Substitutions in a minibinder directed at a Streptomyces SLOG family protein

Target, a Streptomyces SLOG family protein or one domain of it: MKILVTGSRDWEDAATVERAIFHALYETKTAHRESVLIHGACPTGADAQAARYATAMGMHVLAVPAQWDRWGKSAGYIRNGEMIDLDPDVCLAFIRSRSRGASMTADLAEKAGIETRRVLA

Starting binder, 84 residues: NAVDEVFDFFKEAMRLAEDLGDPEFTRQVTDLTWEVLFKLYDEAQKKADENGDEDADEEFEEELLKELREAMDAIFEEARKRRQ

The two are predicted to dock like this:
């Protein structure tokens, strides 16, 4: 199972992120060792919280960093498309204060036909 | 509650796993933790479906926690031997 996490860099409630990831695996009865958590390599917020949790709980973790040196201002948008192209089974979006970056990734996932769950703060 | 106790055991076991650097020990701990958590949530869901009761079967939880403690004790003991 491939779980895409996106979210605000200022997301604070780690427990909400952790619970959402656990429930995605529980609902599908998917083994953690057969699961990948995909995130945008942000050092704070939902990405960081999800990566720490997934690592501690024995899931595979795939960080997809933006290539600023290669793509400049477009690096974030290209990175988000790369994550969608990995064809995640579900997208978990943790959006605080109407963050446009997290909302945009969630919208892209939805348009690609990916089951998308938004948690607003 | 039982879920909190499972997480407490998991945190301590992963601390030992970091000291060991043994992937097999890490795998055993994480596999056991997930198995127990799924069983706890299955029981809680079953109780809610049958009676609308939010509480899981205490006797089932107590037996599951007892089995978890015994398995974790065995894993911890094996880990201590490897560190010596």
């Amino acid at each position: 199972m491939k779980i895409l996490v996106t979210g605000s860099r200022d997301w604070e409630d780690a427990a909400t992120v952790e619970r959402a990831i656990f429930h995605a695996l529980y609902e599908t009865k998917t083994a953690h060792r057969e699961s990948v958590l995909i995130h945008g390599a942000c050092p704070t917020g939902a990405d960081a919280q999800a990566a720490r949790y997934a690592t501690a709980m024995g899931m595979h973790v795939l960080a997809v960093p933006a290539q600023w040196d290669r793509w400049g201002k477009s690096a974030g948008y290209i990175r988000n498309g790369e994550m969608i192209d990995l064809d995640p089974d579900v997208c978990l979006a943790f959006i605080r204060s109407r963050s446009r970056g997290a909302s945009m990734t969630a919208d892209l996932a939805e348009k690609a036909g990916i089951e998308t769950r938004r948690v607003l703060a | 509650n039982a879920v909190d106790e499972v997480f407490d055991f998991f945190k301590e076991a992963m601390r030992l796993a970091e000291d060991l650097g043994d992937p097999e020990f890490t795998r055993q701990v994480t596999d056991l933790t997930w198995e127990v958590l799924f069983k706890l949530y299955d029981e809680a869901q079953k109780k809610a479906d049958e009676n609308g009761d939010e509480d899981a079967d205490e006797e089932f939880e107590e037996e599951l926690l007892k089995e978890l403690r015994e398995a974790m004790d065995a894993i911890f003991e094996e880990a201590r031997k490897r560190r010596q």

The target site comprised a helical surface bearing Arg19, Phe22, His23 and Tyr26, the loop from Lys29 to Arg33, and a neighbouring patch at Ala56 and Met57. The starting binder, which was the initial baseline, met it mainly through its second helix. All structures and outcomes here came from prediction rather than measurement, and real binding may differ.

With D31Y + L37Q, the complex was predicted to be less stable than the baseline. Binder Asp31 had formed a hydrogen bond to target His32 and a salt bridge to Arg33, while binder Leu37 rested against target Phe22. The candidate could not be placed reliably. Tyrosine lacks the charge for that salt bridge, which may have contributed.

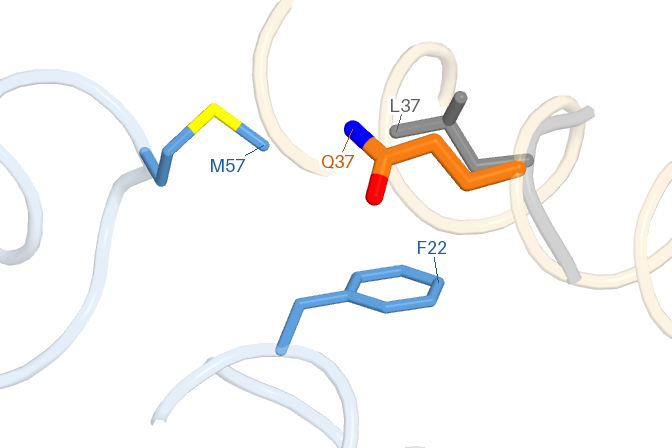
L37Q near target Phe22 and Met57, with the candidate overlaid on the earlier pose, the old side chain gray, the new one orange and target residues blue. Here and below, any dashes link polar atoms that lie close in one sampled model; the text follows the consensus of the predictions, so the two can differ.

The affinity of R27I + D42N was estimated to be lower than the baseline's. Binder Arg27 had lain against target Arg33, and binder Asp42 had hydrogen-bonded to target Tyr26 and paired with Lys29. No dependable pose emerged. Asparagine keeps the shape of aspartate without its charge, so losing the lysine pairing was a plausible cost.

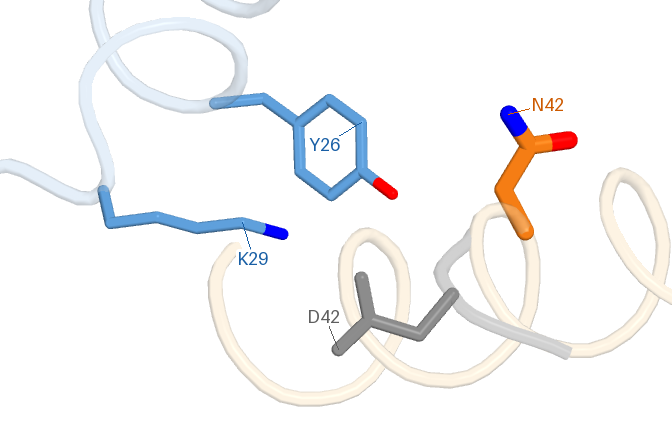
D42N near target Tyr26 and Lys29, overlaid on the earlier pose.

Adding R27Q + D42R was expected to weaken binding. The placement was again uncertain, but arginine at binder position 42 would bring a positive charge toward target Lys29. Both candidates lacking Asp42 had also lost Arg27, so the two positions could not be judged separately.

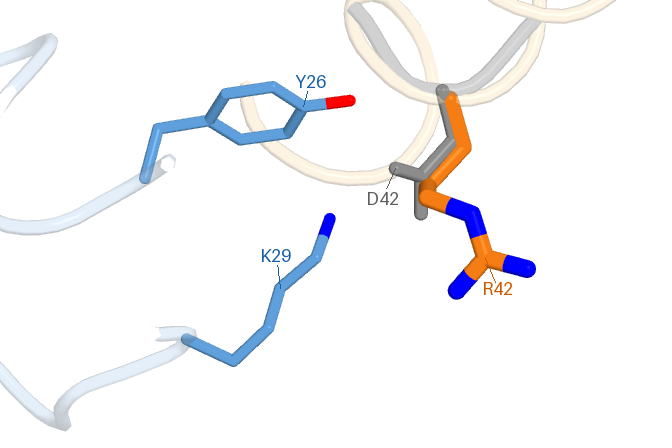
D42R near target Tyr26 and Lys29, overlaid on the earlier pose.

T30V + D31E gave a complex modelled as less stable, with no trustworthy pose. Binder Thr30 had touched target Met57, and valine removed its hydroxyl. Glutamate kept the charge of Asp31 on a longer side chain, possibly a poorer fit to target His32 and Arg33.

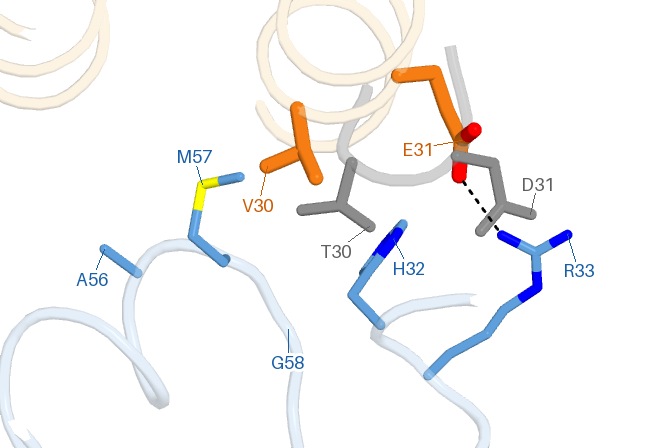
T30V + D31E with target His32, Arg33, Ala56, Met57 and Gly58.

For W34L + Y41L, estimated affinity fell below the baseline's. Binder Trp34 had contacted target Phe22, Leu25, His32 and Met57, hydrogen-bonding to the Met57 backbone, and binder Tyr41 had spanned target Phe22, His23 and Tyr26. The candidate's position was unresolved, and the cost could not be assigned to either lost ring.

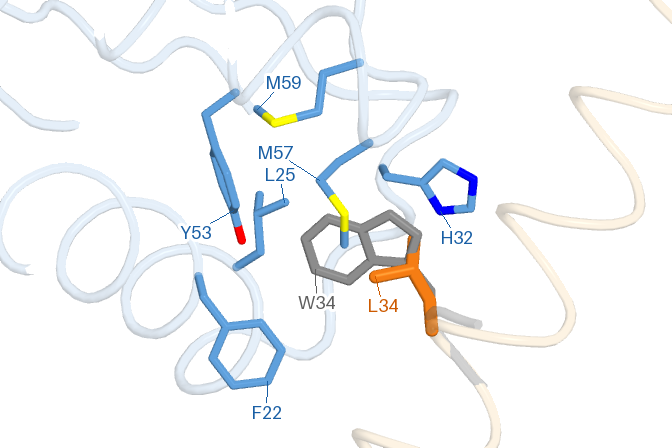
W34L among target Phe22, Leu25, His32, Tyr53, Met57 and Met59, overlaid on the earlier pose.

T30Q + E61V was predicted to tighten binding and became the baseline. Binder Gln30 kept the contact with target Met57 and added a hydrogen bond to the Ala56 backbone, while binder Trp34 gained contact with target Ala31. Position 61, in the binder's third helix, had no persistent target contact before or after. The reach of the glutamine amide was the likelier explanation, although it was not tested alone.

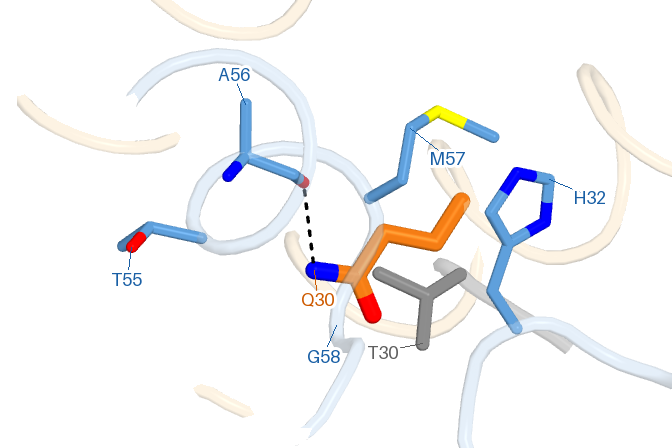
T30Q with target His32, Thr55, Ala56, Met57 and Gly58.

With F10Y, the computed complex was less stable, and the baseline was retained. Binder Phe10 had rested on target Ala56 and Met57. The tyrosine candidate could not be positioned with confidence, suggesting that a hydroxyl was poorly accommodated at this nonpolar patch.

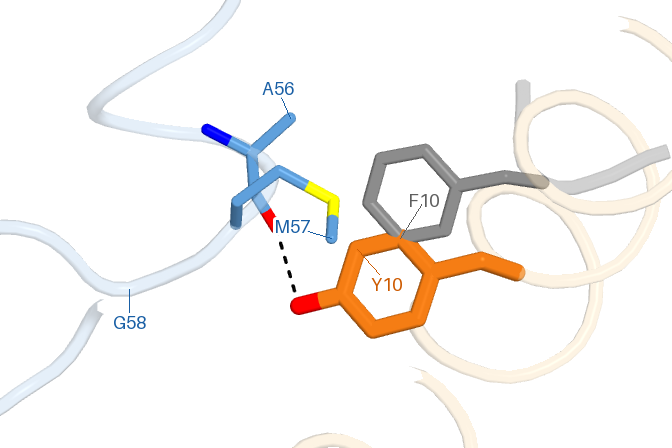
F10Y with target Ala56, Met57 and Gly58.

W34S + D53E had a higher estimated affinity and was carried forward as the baseline. Binder Trp34 had by then lain against target Phe22, Ala31 and His32; serine exchanged this packing for a hydrogen bond to His32. Binder Arg27 also regained contact with target Arg33, while binder position 53 made no lasting target contact with either residue. A small polar side chain may have let the helix settle better against the target loop, though D53E could have contributed.

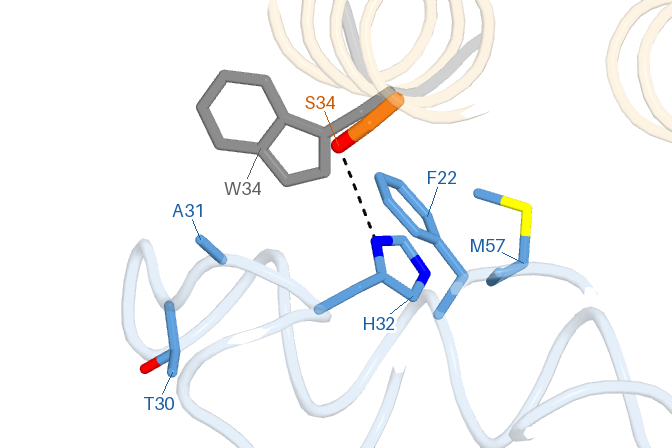
W34S with target Phe22, Thr30, Ala31, His32 and Met57.

Adding D4T + D31Q was expected to make binding much weaker. Binder Asp4 had formed a salt bridge with target Arg19, which threonine only grazed. Binder Gln31 lost the aspartate's salt bridge to target Arg33, and binder Arg27 lost contact with that arginine too. The result suggested that the target's arginines favored acidic partners.

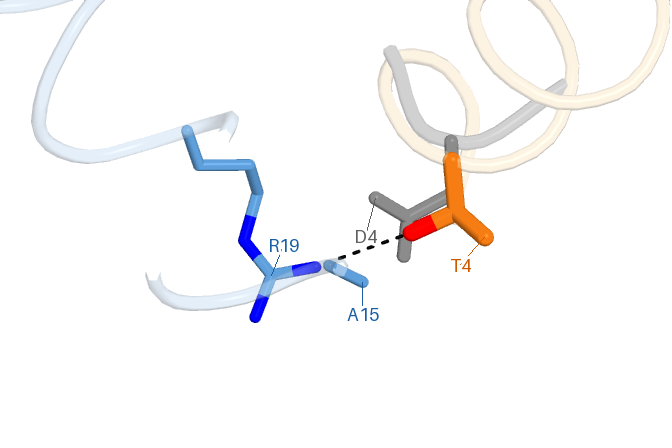
D4T with target Ala15 and Arg19.

The complex carrying V3M + F38L was predicted to be less stable. Binder Met3 touched target Phe22, whereas valine had touched Arg19. Binder Leu38 kept the phenylalanine's contact with target Tyr26 but not with Phe22. Binder Tyr41 gained a hydrogen bond to target His23, but the Asp42 salt bridge to target Lys29 and the Arg27 contact with target Arg33 disappeared, losses that apparently outweighed the gains.

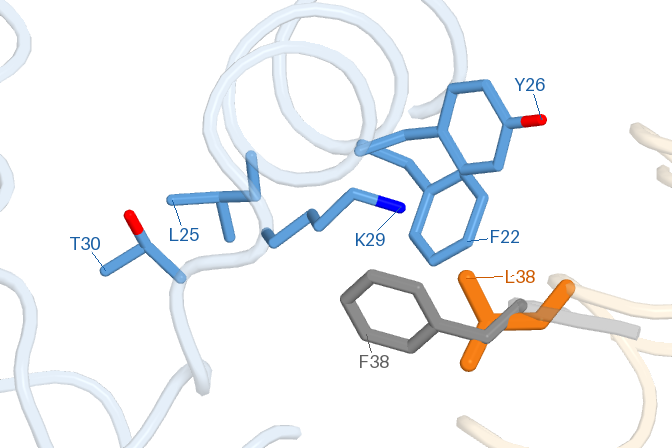
F38L with target Phe22, Leu25, Tyr26, Lys29 and Thr30.

The affinity of F7W + F38Y was estimated to be below the baseline's. Binder Phe7 had contacted target Glu18, Arg19 and Tyr53; tryptophan met Tyr53 and Met57 instead. Binder Tyr38 kept its ring against target Phe22 and Tyr26, reached Lys29, and hydrogen-bonded to the backbone of Leu25 and Thr30. These additions did not yield an improvement, perhaps because the larger ring at position 7 had shifted away from Glu18 and Arg19.

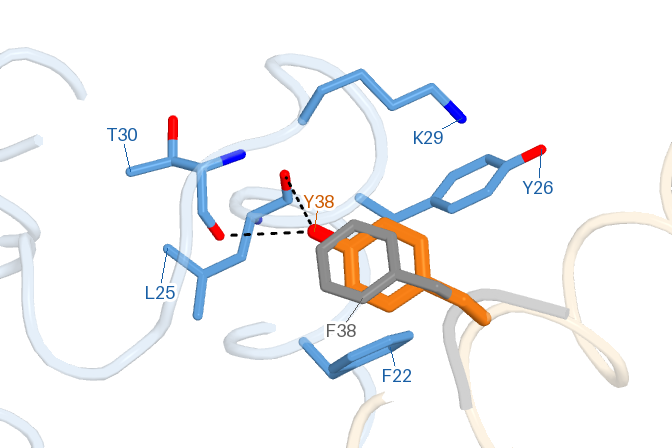
F38Y with target Phe22, Leu25, Tyr26, Lys29 and Thr30.

Y41N + Q45L was expected to weaken binding greatly and gave no reliable pose. Binder Tyr41 had covered target Phe22, His23 and Tyr26, whereas binder Gln45 had only brushed Tyr26. Loss of the broad aromatic surface was the more probable cause, consistent with the earlier candidate containing Y41L.

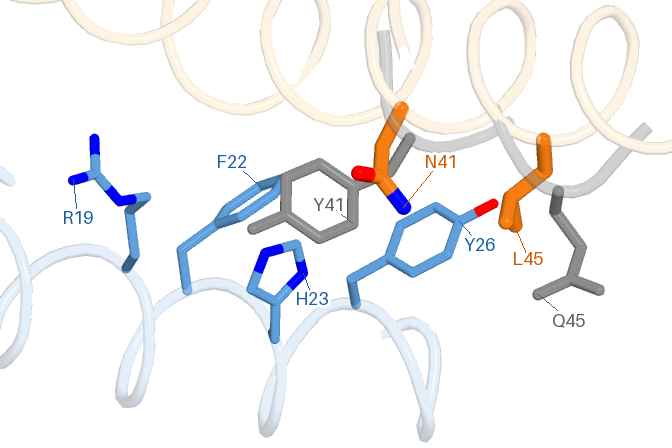
Y41N + Q45L with target Arg19, Phe22, His23 and Tyr26.

With Q30E + L37I, the modelled complex was far less stable and its arrangement uncertain. Glutamate cannot donate a hydrogen bond as binder Gln30 could to the target Ala56 backbone, and it would place a charge beside Met57. Isoleucine also altered the branching of the binder side chain facing target Phe22, so either substitution could have mattered.

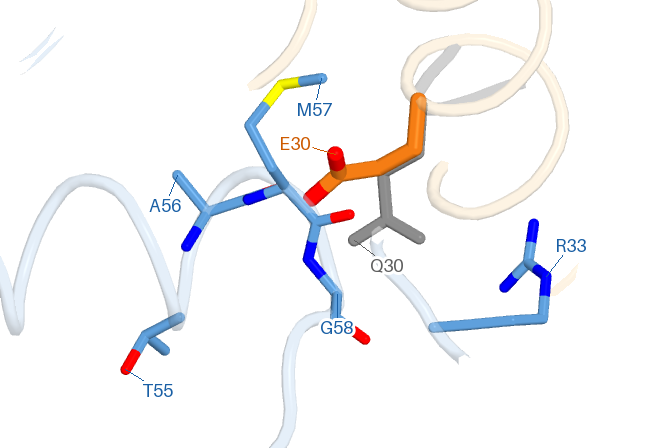
Q30E near target Arg33, Thr55, Ala56, Met57 and Gly58, overlaid on the earlier pose.

Estimated affinity for F7Y + Q30D was far below the baseline's, and the candidate could not be located reliably. Tyrosine added a hydroxyl to the binder ring facing target Glu18, Arg19 and Tyr53. Aspartate at binder position 30 was both shorter than glutamine and charged, again suggesting that an acid did not suit target Ala56 and Met57.

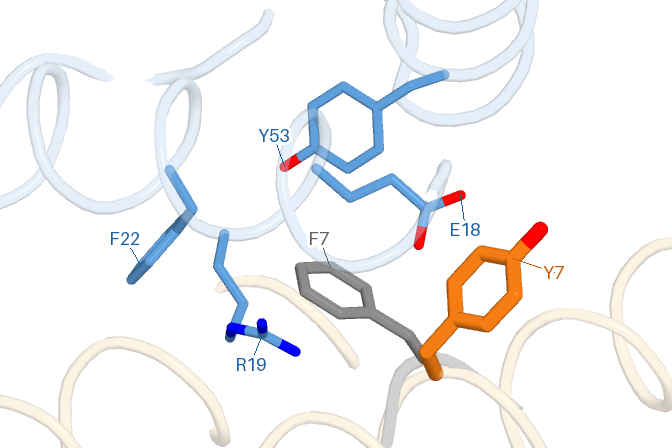
F7Y near target Glu18, Arg19, Phe22 and Tyr53, overlaid on the earlier pose.

Adding N1W was predicted to weaken binding. Binder Asn1 had made marginal contact with target Arg19, and tryptophan found no stable partner. This small difference in contacts did not clearly explain the result.

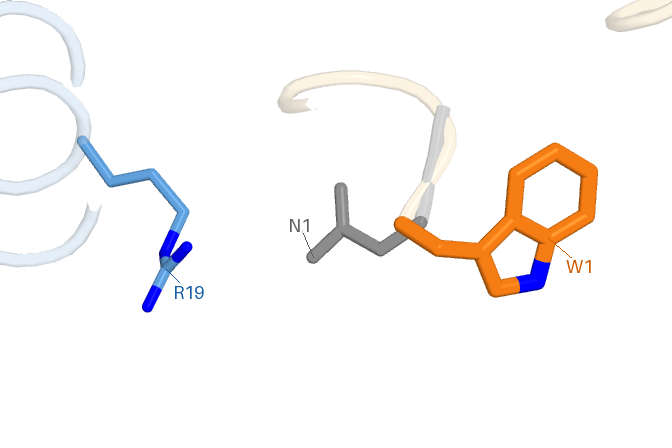
N1W with target Arg19.

With L37S, the complex was computed to be far more stable, and this candidate became the baseline. Binder Leu37 had pressed against target Phe22; serine only skimmed Phe22 and Tyr26, and the binder shifted. Binder Val3 moved from target Arg19 onto Phe22, His23 and Tyr26, while binder Phe7 left target Tyr53 and binder Phe10 left target Ala56. Removing bulk apparently allowed a better seating of the first helix, room that the larger glutamine and isoleucine tried earlier may not have provided.

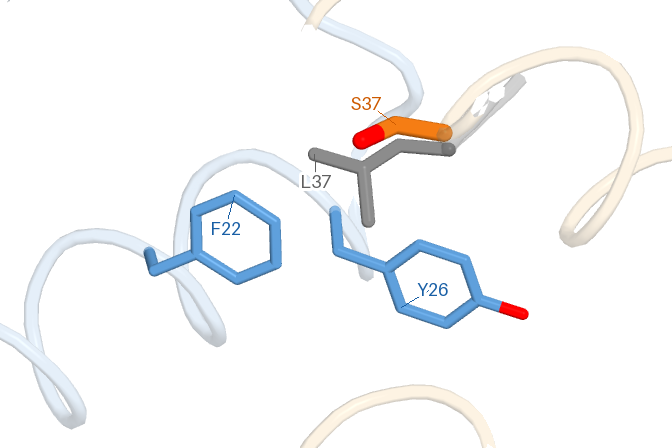
L37S with target Phe22 and Tyr26, the earlier binder overlaid on the new pose.

The affinity of A13T + R27N was estimated to be much lower than that of the new baseline. Binder Ala13 had no steady target partner, and binder Arg27 sat close to the like-charged target Arg33. Removing that charge might have seemed helpful, yet no credible pose was obtained. The contacts did not account for the loss.

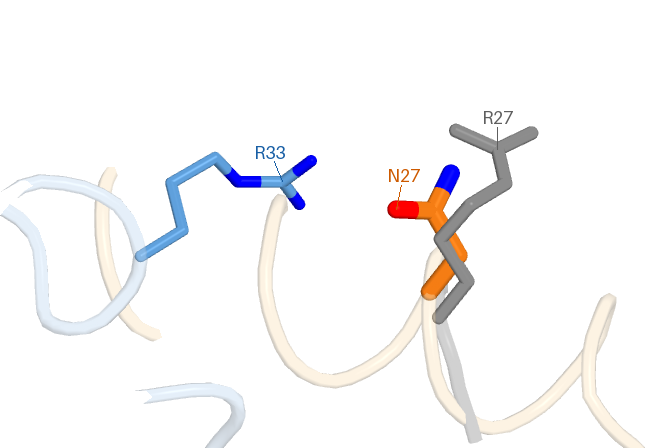
R27N near target Arg33, overlaid on the earlier pose.

S34Y was expected to make binding much weaker. Binder Ser34 now only lightly touched target Ala31 and His32; tyrosine lay against both and Arg33, and hydrogen-bonded to the His32 backbone. Binder Phe10 gained target Phe22, but binder Met14 lost target Ala56 and binder Gln30 lost its packing against target Met57. The ring seemed to gain local contacts by prying the binder off the neighbouring patch.

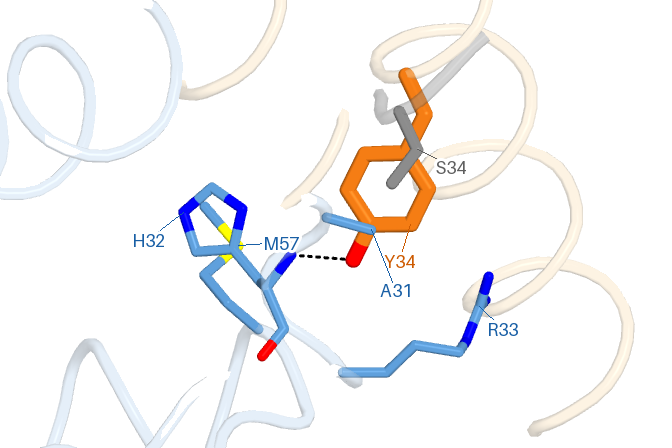
S34Y with target Ala31, His32, Arg33 and Met57.

With E62D + L64M, the predicted complex was far less stable. Neither third-helix position engaged the target before or after, yet binder Val6, Met14 and Leu40 lost their contacts with target Phe22, Ala56 and Tyr26, respectively. An indirect effect on the binder's helix arrangement was possible but not established.

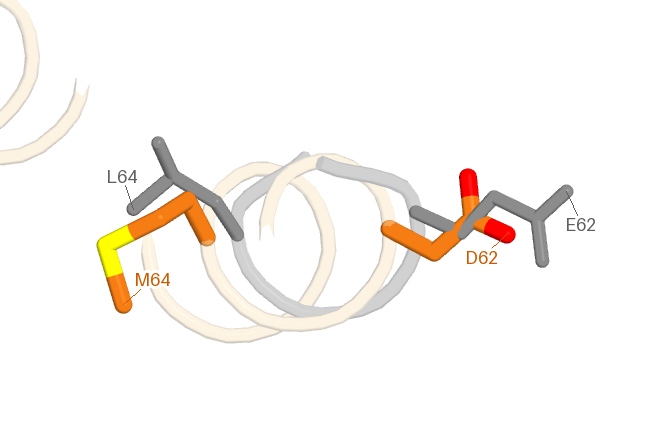
E62D + L64M, with no target residue close enough to be drawn.

The best design overall carried T30Q + W34S + L37S + D53E + E61V. It was predicted to bind far better than the starting binder, with a confidently modelled interface.

Final binder: NAVDEVFDFFKEAMRLAEDLGDPEFTRQVQDLTSEVSFKLYDEAQKKADENGEEDADEEFVEELLKELREAMDAIFEEARKRRQ

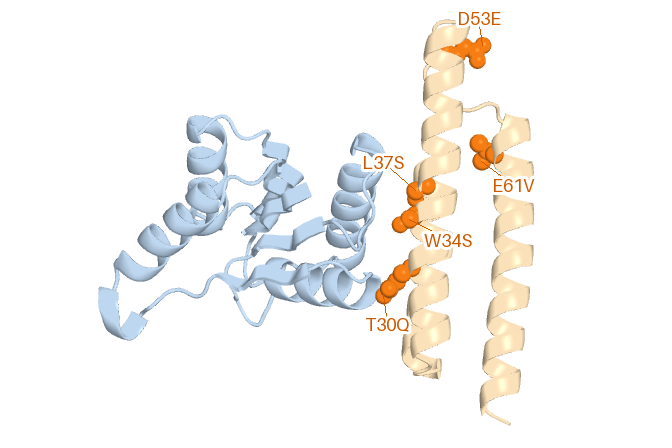
The final complex, with the target pale blue, the binder pale orange and side chains differing from the start shown as orange spheres.

Overall, the predictions favored nonpolar and aromatic cover for target Phe22 and Tyr26, supplied between them by binder Val3, Val6, Phe7, Thr33, Leu40 and Tyr41, with binder Phe38 against the target loop at Lys29 to Ala31. Target Ala56 and Met57 were best met by binder Met14 and a neutral hydrogen-bond donor, Gln30. Charged target residues had opposite partners: Arg19 with binder Asp4 and Asp8, Arg33 with Asp31, Lys29 with Asp42, Glu18 with Lys11, and Arg52 with the binder's own Glu18. Small side chains were favored at binder positions 34 and 37, where serine appeared to let both contacting helices settle.

The predictions disfavored restoring a ring at binder position 34 and, in the earlier pose, adding a hydroxyl to Phe10. On the weaker evidence of paired substitutions, they also disfavored an acid at position 30, loss of charge at positions 4, 31 or 42, and replacement of Phe7, Arg27, Phe38 or Tyr41. Added local contacts were not favored when they displaced the rest of the interface.